Biochemist: What are we starting from?

Structural biologist: A 73-residue helical minibinder against a thioesterase domain-containing protein from Pararhizobium polonicum. Every structure and binding verdict here comes from computation, not experiment.

Biochemist: The target sequence is: MKVLREEGGEVEISLRSRPELTNRKGDIHGGVLASLIDLAASRATRSLGELKGVSTVTLLTNYIAPAQGDITIRATVLKAGRSTSFVDVRICNADGDLAATGSITLRIIR

The starting binder is: SLKEKALELLEKLKEAIKEKKNGDKSEVIKKGAEWAAELKDLVKQAYQEGSADADKIEEYYIEFVGYLQDLAN

Computed backbone of the complex, before any changes:
Amino acid sequence: MKVLREEGGEVEISLRSRPELTNRKGDIHGGVLASLIDLAASRATRSLGELKGVSTVTLLTNYIAPAQGDITIRATVLKAGRSTSFVDVRICNADGDLAATGSITLRIIR
Amino acid sequence: SLKEKALELLEKLKEAIKEKKNGDKSEVIKKGAEWAAELKDLVKQAYQEGSADADKIEEYYIEFVGYLQDLAN
Repeated sequence: MKVLREEGGEVEISLRSRPELTNRKGDIHGGVLASLIDLAASRATRSLGELKGVSTVTLLTNYIAPAQGDITIRATVLKAGRSTSFVDVRICNADGDLAATGSITLRIIR
Repeated sequence: SLKEKALELLEKLKEAIKEKKNGDKSEVIKKGAEWAAELKDLVKQAYQEGSADADKIEEYYIEFVGYLQDLAN
């Protein structure tokens, strides 16, 4: 897993598929995708400034198409208030096609 | 170290899966969920400490989730 960008409420992560992350068809497990979405949203929020932590309040995922091979996870903070951050996340396959989306609300711990 | 603790949880899950491969998996799934929460807390602690191992601990976490979900299927 490689973090390509992490600043200003923007995160980009590259992940190479591995057998431990996939089912028999080579599809990355939905739970792994949800975990990546949550991790990316946390990193995006933390990239805005110094925080003690974040806690996920809501995580909504949509699985659009199979995620296979190398994927890119992109998170963008849509709005960060005093105590709450709203983050949009997209997961794309190597061909650029959308595999999954996430809408995340985080509590900010200062 | 936080990295050693994270690896221990991952290895514990892998061993539990091996022991119950042909048996009732419900106990391993329940324990795995508890360990996943503990491992997620280690990720949070690594960030709070500014640990150089944070990326590796995250890799252990996503790998852990992969094994746990594969077991549940």

How does it sit?

Structural biologist: Mostly on its third helix. Binder Y61, I62 and V65 cover a largely nonpolar patch of target L21, G31, V32, L36 and L39. Binder D55 and E58 form salt bridges with target R43, while E63 and Y67 lie against target E20. From helix 2, K40 pairs with target D38, and Y47 rests on target R43 and R46.

Biochemist: Is V65F predicted to bind more strongly, more weakly or the same?

Structural biologist: More weakly. Binder V65 sits against target G31 and V32, and with phenylalanine there is no reliable placement. Glycine lets a helix approach closely, probably leaving little room for a ring. We keep valine.

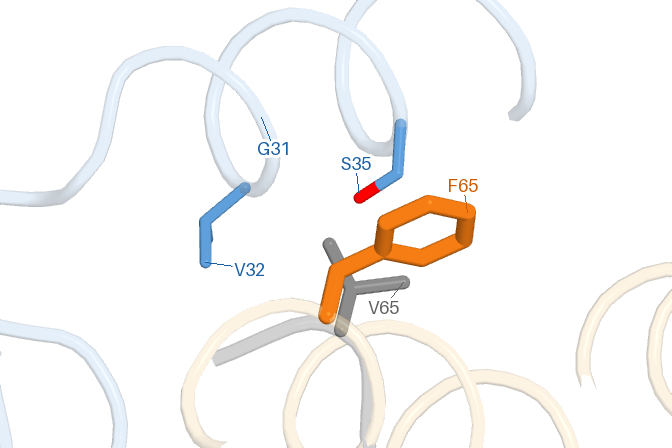
V65F beside target G31, V32 and S35, with the old side chain gray, the new one orange and target residues blue. These views use one predicted model apiece and draw its polar contacts as dashes; some don't hold up in repeat predictions, and the text doesn't count them.

Biochemist: Does E63M/Y67V lose predicted affinity?

Structural biologist: No, it gains a great deal and becomes the working design. Binder E63 held a negative charge beside target E20, whereas methionine packs against both R18 and E20. V67 still touches E20 and adds a backbone-to-backbone hydrogen bond, and binder K14 gains a salt bridge to E20. Relieving charge repulsion plausibly helps, though the mutations share the credit.

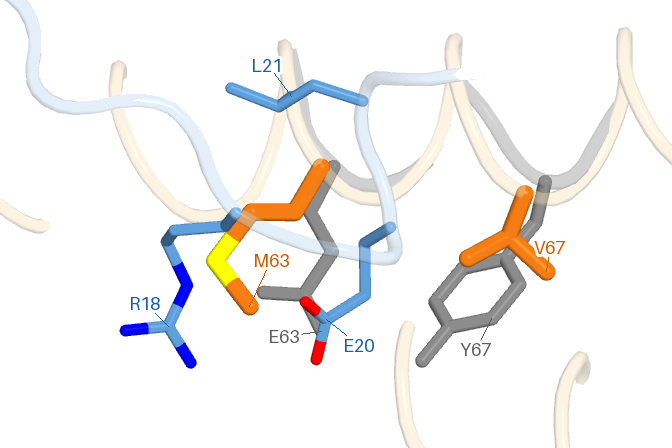
E63M/Y67V with target R18, E20 and L21.

Biochemist: Could M63Q boost binding?

Structural biologist: No, predicted binding falls sharply, so methionine stays. Glutamine only grazes target R18, E20 and L21, and the binder's K14 salt bridge disappears. Since glutamine is neutral too, avoiding a negative charge seems insufficient: methionine's nonpolar packing probably matters.

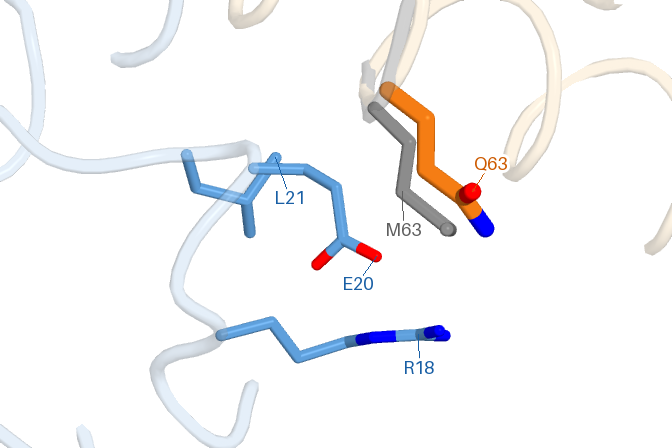
M63Q near target R18, E20 and L21.

Biochemist: Is E59A/D70E modelled as better, worse or the same as the working design?

Structural biologist: Much worse, with no dependable pose, and we drop it. Binder E59 only brushes target M1 and R18 here, while D70 packs on and hydrogen-bonds to target H29. A longer acid might overshoot that histidine, but either mutation could be responsible.

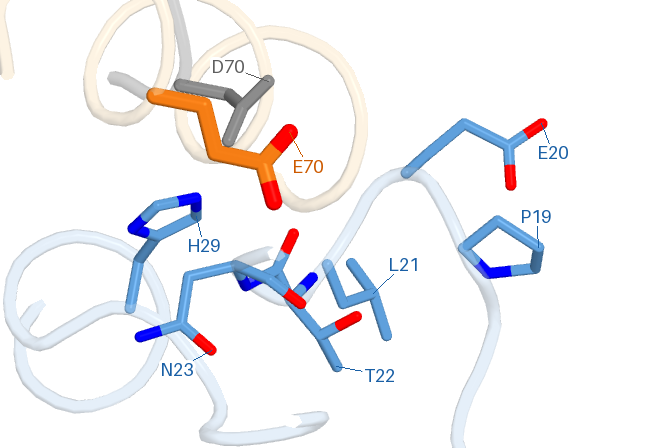
D70E overlaid on the earlier pose, near target T22, N23 and H29.

Biochemist: Does E58R/M63L gain or lose predicted affinity?

Structural biologist: It loses heavily, cannot be placed with confidence and is discarded. Binder E58 lies against target M1 and L39 and pairs with R43, so arginine would bring two positive charges together. Branched leucine may also fit target R18 and E20 less well than flexible methionine.

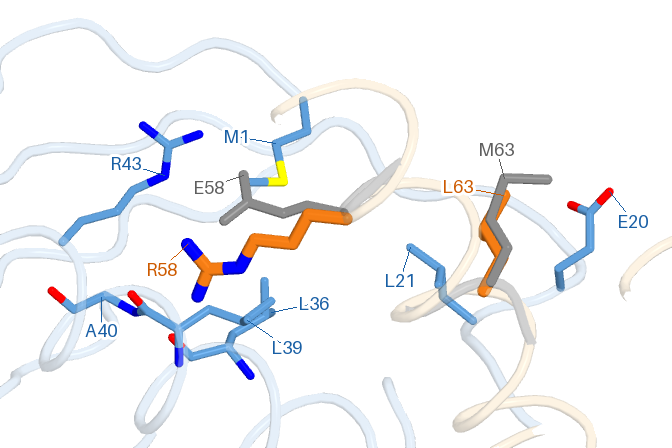
E58R/M63L overlaid on the earlier pose, with target M1, E20, L39 and R43.

Biochemist: Might V67H be expected to bind more poorly?

Structural biologist: Yes, so valine remains. Histidine still touches target E20, but the backbone hydrogen bond goes, along with binder K14's salt bridge and D70's contacts with target H29. The starting tyrosine lacked that backbone bond too, suggesting that rings hinder a close approach.

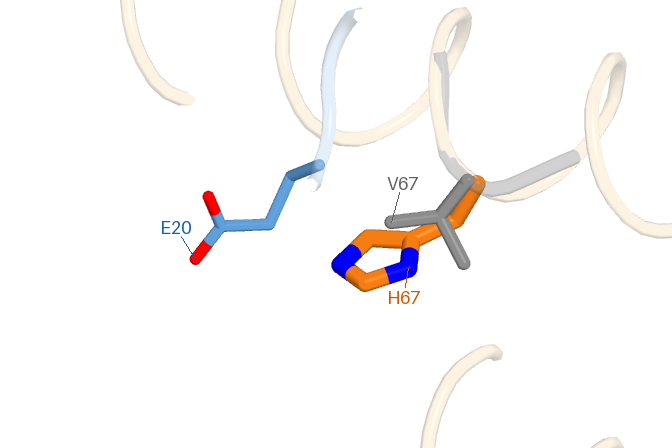
V67H beside target E20.

Biochemist: Where do the predictions put M63L/Q69E: stronger, weaker or unchanged?

Structural biologist: Far weaker, with no trustworthy pose, so neither is kept. Binder Q69 packs on target H29 and hydrogen-bonds to the G31 backbone, and M63 rests on target R18 and E20. Leucine at 63 has now featured in two large losses, which is suggestive, though never alone.

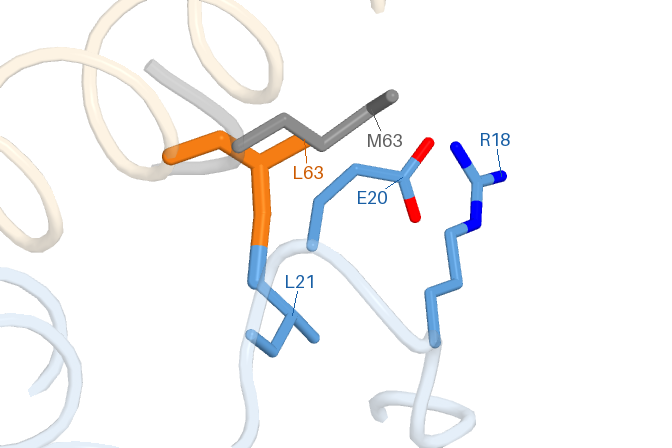
M63L near target R18, E20 and L21.

Biochemist: Does D55E/E58L cost modelled affinity?

Structural biologist: Yes, a lot. Its placement is uncertain, and we leave it behind. Both original binder acids form salt bridges with target R43. Leucine could cover target M1 and L39 but cannot pair with arginine, and a longer acid at 55 may not compensate.

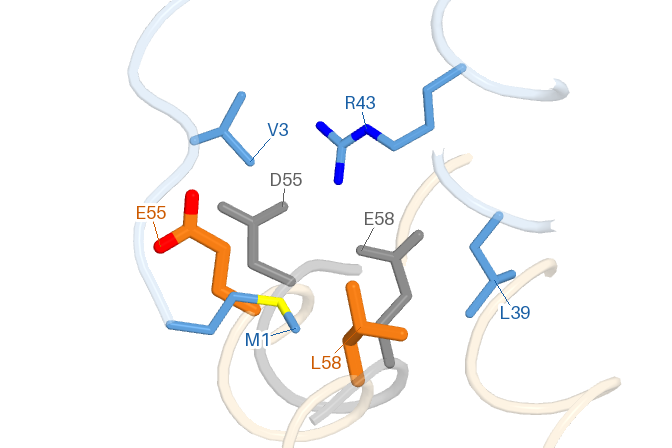
D55E/E58L with target M1, V3, L39 and R43.

Biochemist: Could M63Q/Q69H improve binding?

Structural biologist: No, it is predicted to be far weaker, without a credible pose, and is rejected. Binder M63's packing on target R18 and E20 is at stake, as is Q69's bond to target G31. M63Q was already very costly alone, so this says little about histidine.

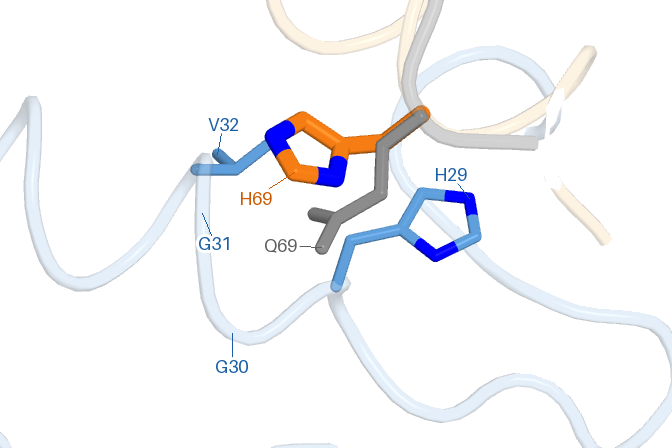
Q69H beside target H29, G30, G31 and V32.

Biochemist: How does K14I/D70E compare with the working design?

Structural biologist: It is computed to be much worse, with no settled pose, so we keep both originals. Isoleucine in binder helix 1 cannot make lysine's salt bridge to target E20, and the longer acid may disturb the bond to target H29. Their effects cannot be separated.

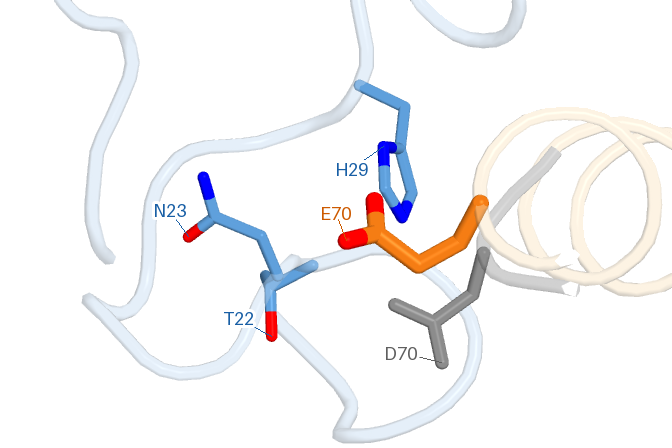
D70E overlaid on the earlier pose, with target T22, N23 and H29.

Biochemist: Is Q48D/Q69H expected to gain or lose affinity?

Structural biologist: It loses a great deal and is set aside. Binder Q48 hardly reached target K52, whereas D48 forms a salt bridge with R46, and I62 picks up target S35. However, H69 touches target H29 and G31 without the backbone hydrogen bond, binder V65 leaves G31, and D70 leaves H29. Those losses apparently outweigh the new bridge.

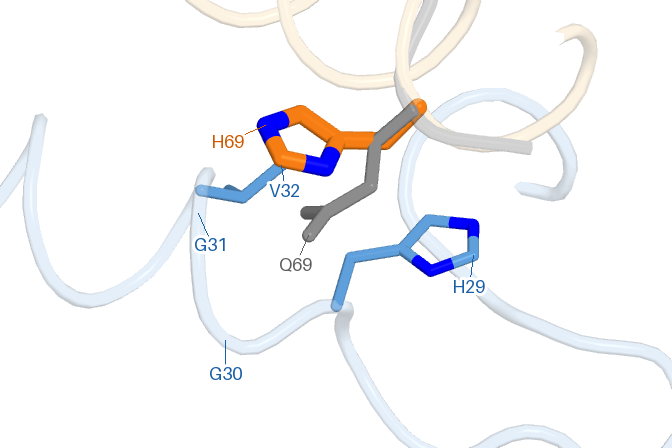
Q69H next to target H29, G30, G31 and V32.

Biochemist: Should we expect poorer binding from Y47E?

Structural biologist: No, it should bind better, and it joins the working design. Tyrosine in binder helix 2 leaned on target R43 and R46. Glutamate still packs on R46, adds a salt bridge to it and hydrogen-bonds to target S42. This arginine-rich edge seems to favor a complementary charge over a ring.

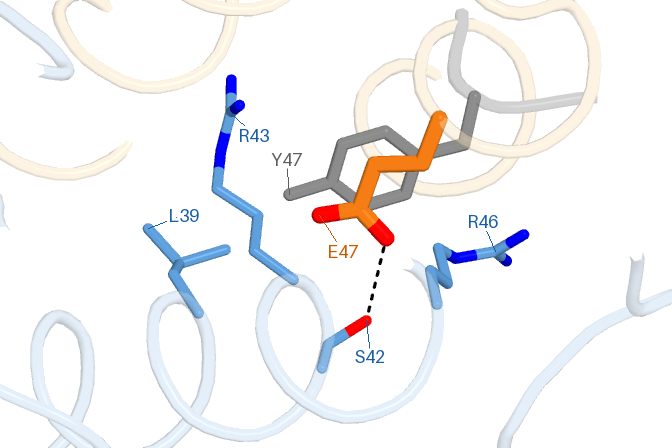
Y47E among target L39, S42, R43 and R46.

Biochemist: Would you class E59D/Q69N as stronger, weaker or unchanged?

Structural biologist: Much weaker in the prediction, with no convincing pose, so it goes no further. In the working design, binder E59 hydrogen-bonds to the backbone of target M1, and Q69 to that of G31. Each mutation preserves the functional group but removes one carbon, possibly leaving it out of reach.

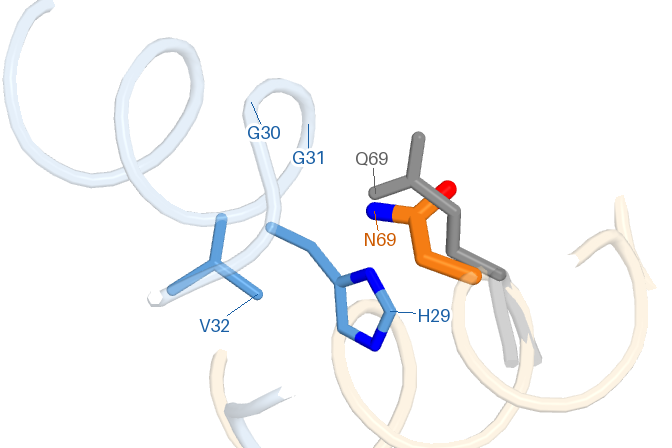
Q69N near target H29, G30, G31 and V32.

Biochemist: Does I62L/Q69E give up predicted affinity?

Structural biologist: No, it gains, and both mutations carry forward. Binder I62 touched target L15, L21 and L36, while leucine lies against V32, S35, L36 and L39, perhaps fitting that helix better. E69 retains glutamine's contacts with target H29 and the G31 backbone. Neither is isolated, but glutamate is evidently tolerated here, which casts more suspicion on M63L in their earlier pairing.

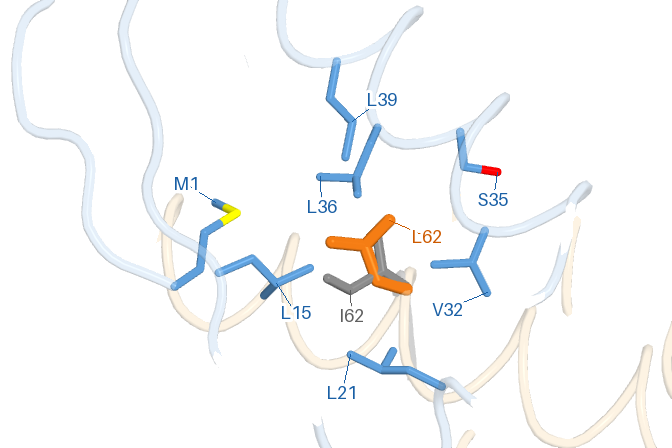
I62L with target L15, L21, V32, S35, L36 and L39.

Biochemist: Could A54R/E59I strengthen binding?

Structural biologist: No, modelled binding drops steeply, no reliable pose emerges, and we discard it. Binder A54 sits just at the edge of target R43, where another arginine could be repelled. Isoleucine's side chain also cannot make E59's hydrogen bond to the target M1 backbone.

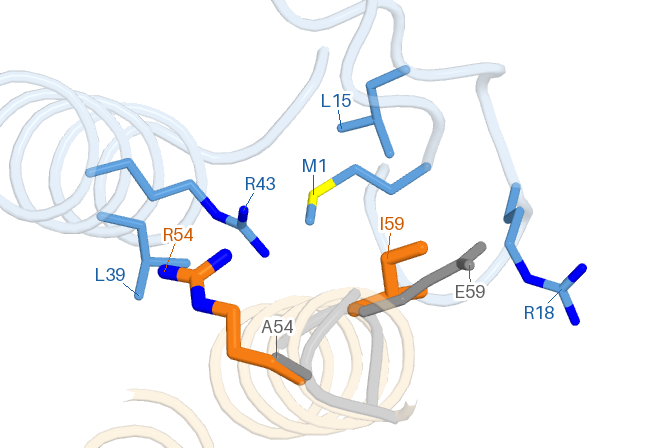
A54R/E59I overlaid on the earlier pose, near target M1, R18 and R43.

Biochemist: Is A54L/D55T predicted to be better, worse or level?

Structural biologist: Better, and it becomes the working design. Leucine packs against target R43, which alanine scarcely reached. Threonine trades aspartate's salt bridge for a hydrogen bond to R43 and adds contact with target M1. With binder E58 still supplying a countercharge, the extra packing may be worth more than a second acid.

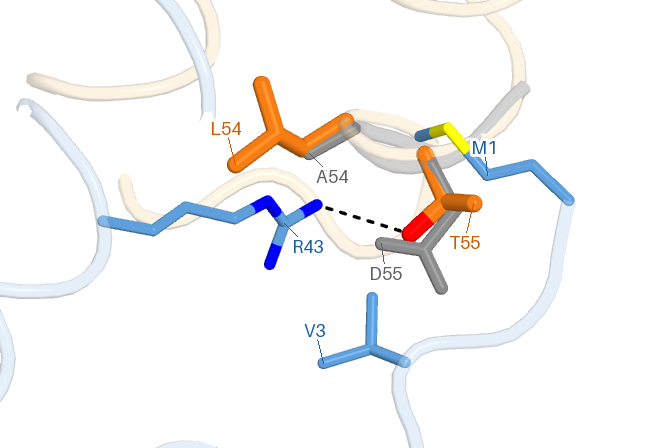
A54L/D55T beside target M1, V3 and R43.

Biochemist: Which design is best overall?

Structural biologist: That one, carrying Y47E/A54L/D55T/I62L/E63M/Y67V/Q69E. It has a confidently modelled interface and is predicted to bind far better than the start.

Its sequence is: SLKEKALELLEKLKEAIKEKKNGDKSEVIKKGAEWAAELKDLVKQAEQEGSADLTKIEEYYLMFVGVLEDLAN

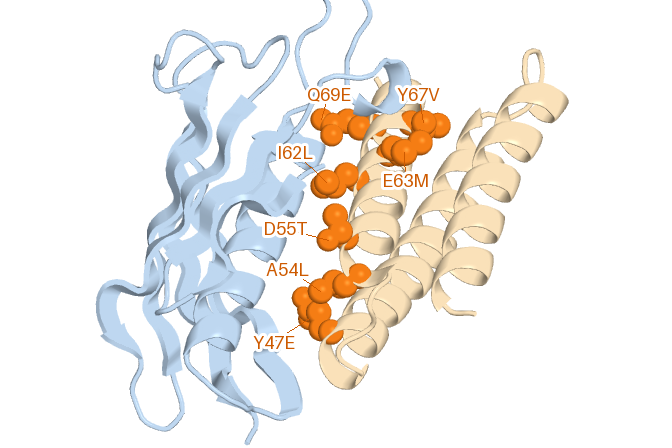
The final complex, with the target pale blue, the binder pale orange and side chains that differ from the start as orange spheres.

Biochemist: So what does this target want from a binder?

Structural biologist: The predictions favor a nonpolar center on helix 3: Y61 and L62 against the target helix bearing L36 and L39, and a compact V65 against G31 and V32. Around target E20, they favor methionine at binder 63, valine at 67 and a salt bridge from K14.

At the arginine-rich edge, binder E47 pairs with target R46 and E58 with R43, while L54 and T55 add packing. Binder K40 pairs with target D38, though it was never varied. The best models also keep side chains long enough to reach the target backbone, glutamate at 59 and glutamine or glutamate at 69, with D70 beside target H29.

The clearest things to avoid are phenylalanine at 65, histidine at 67 and glutamine at 63. On evidence from paired mutations only, the predictions also disfavor an acid or leucine at 63, arginines near target R43, replacing E59, histidine or asparagine at 69, and lengthening D70.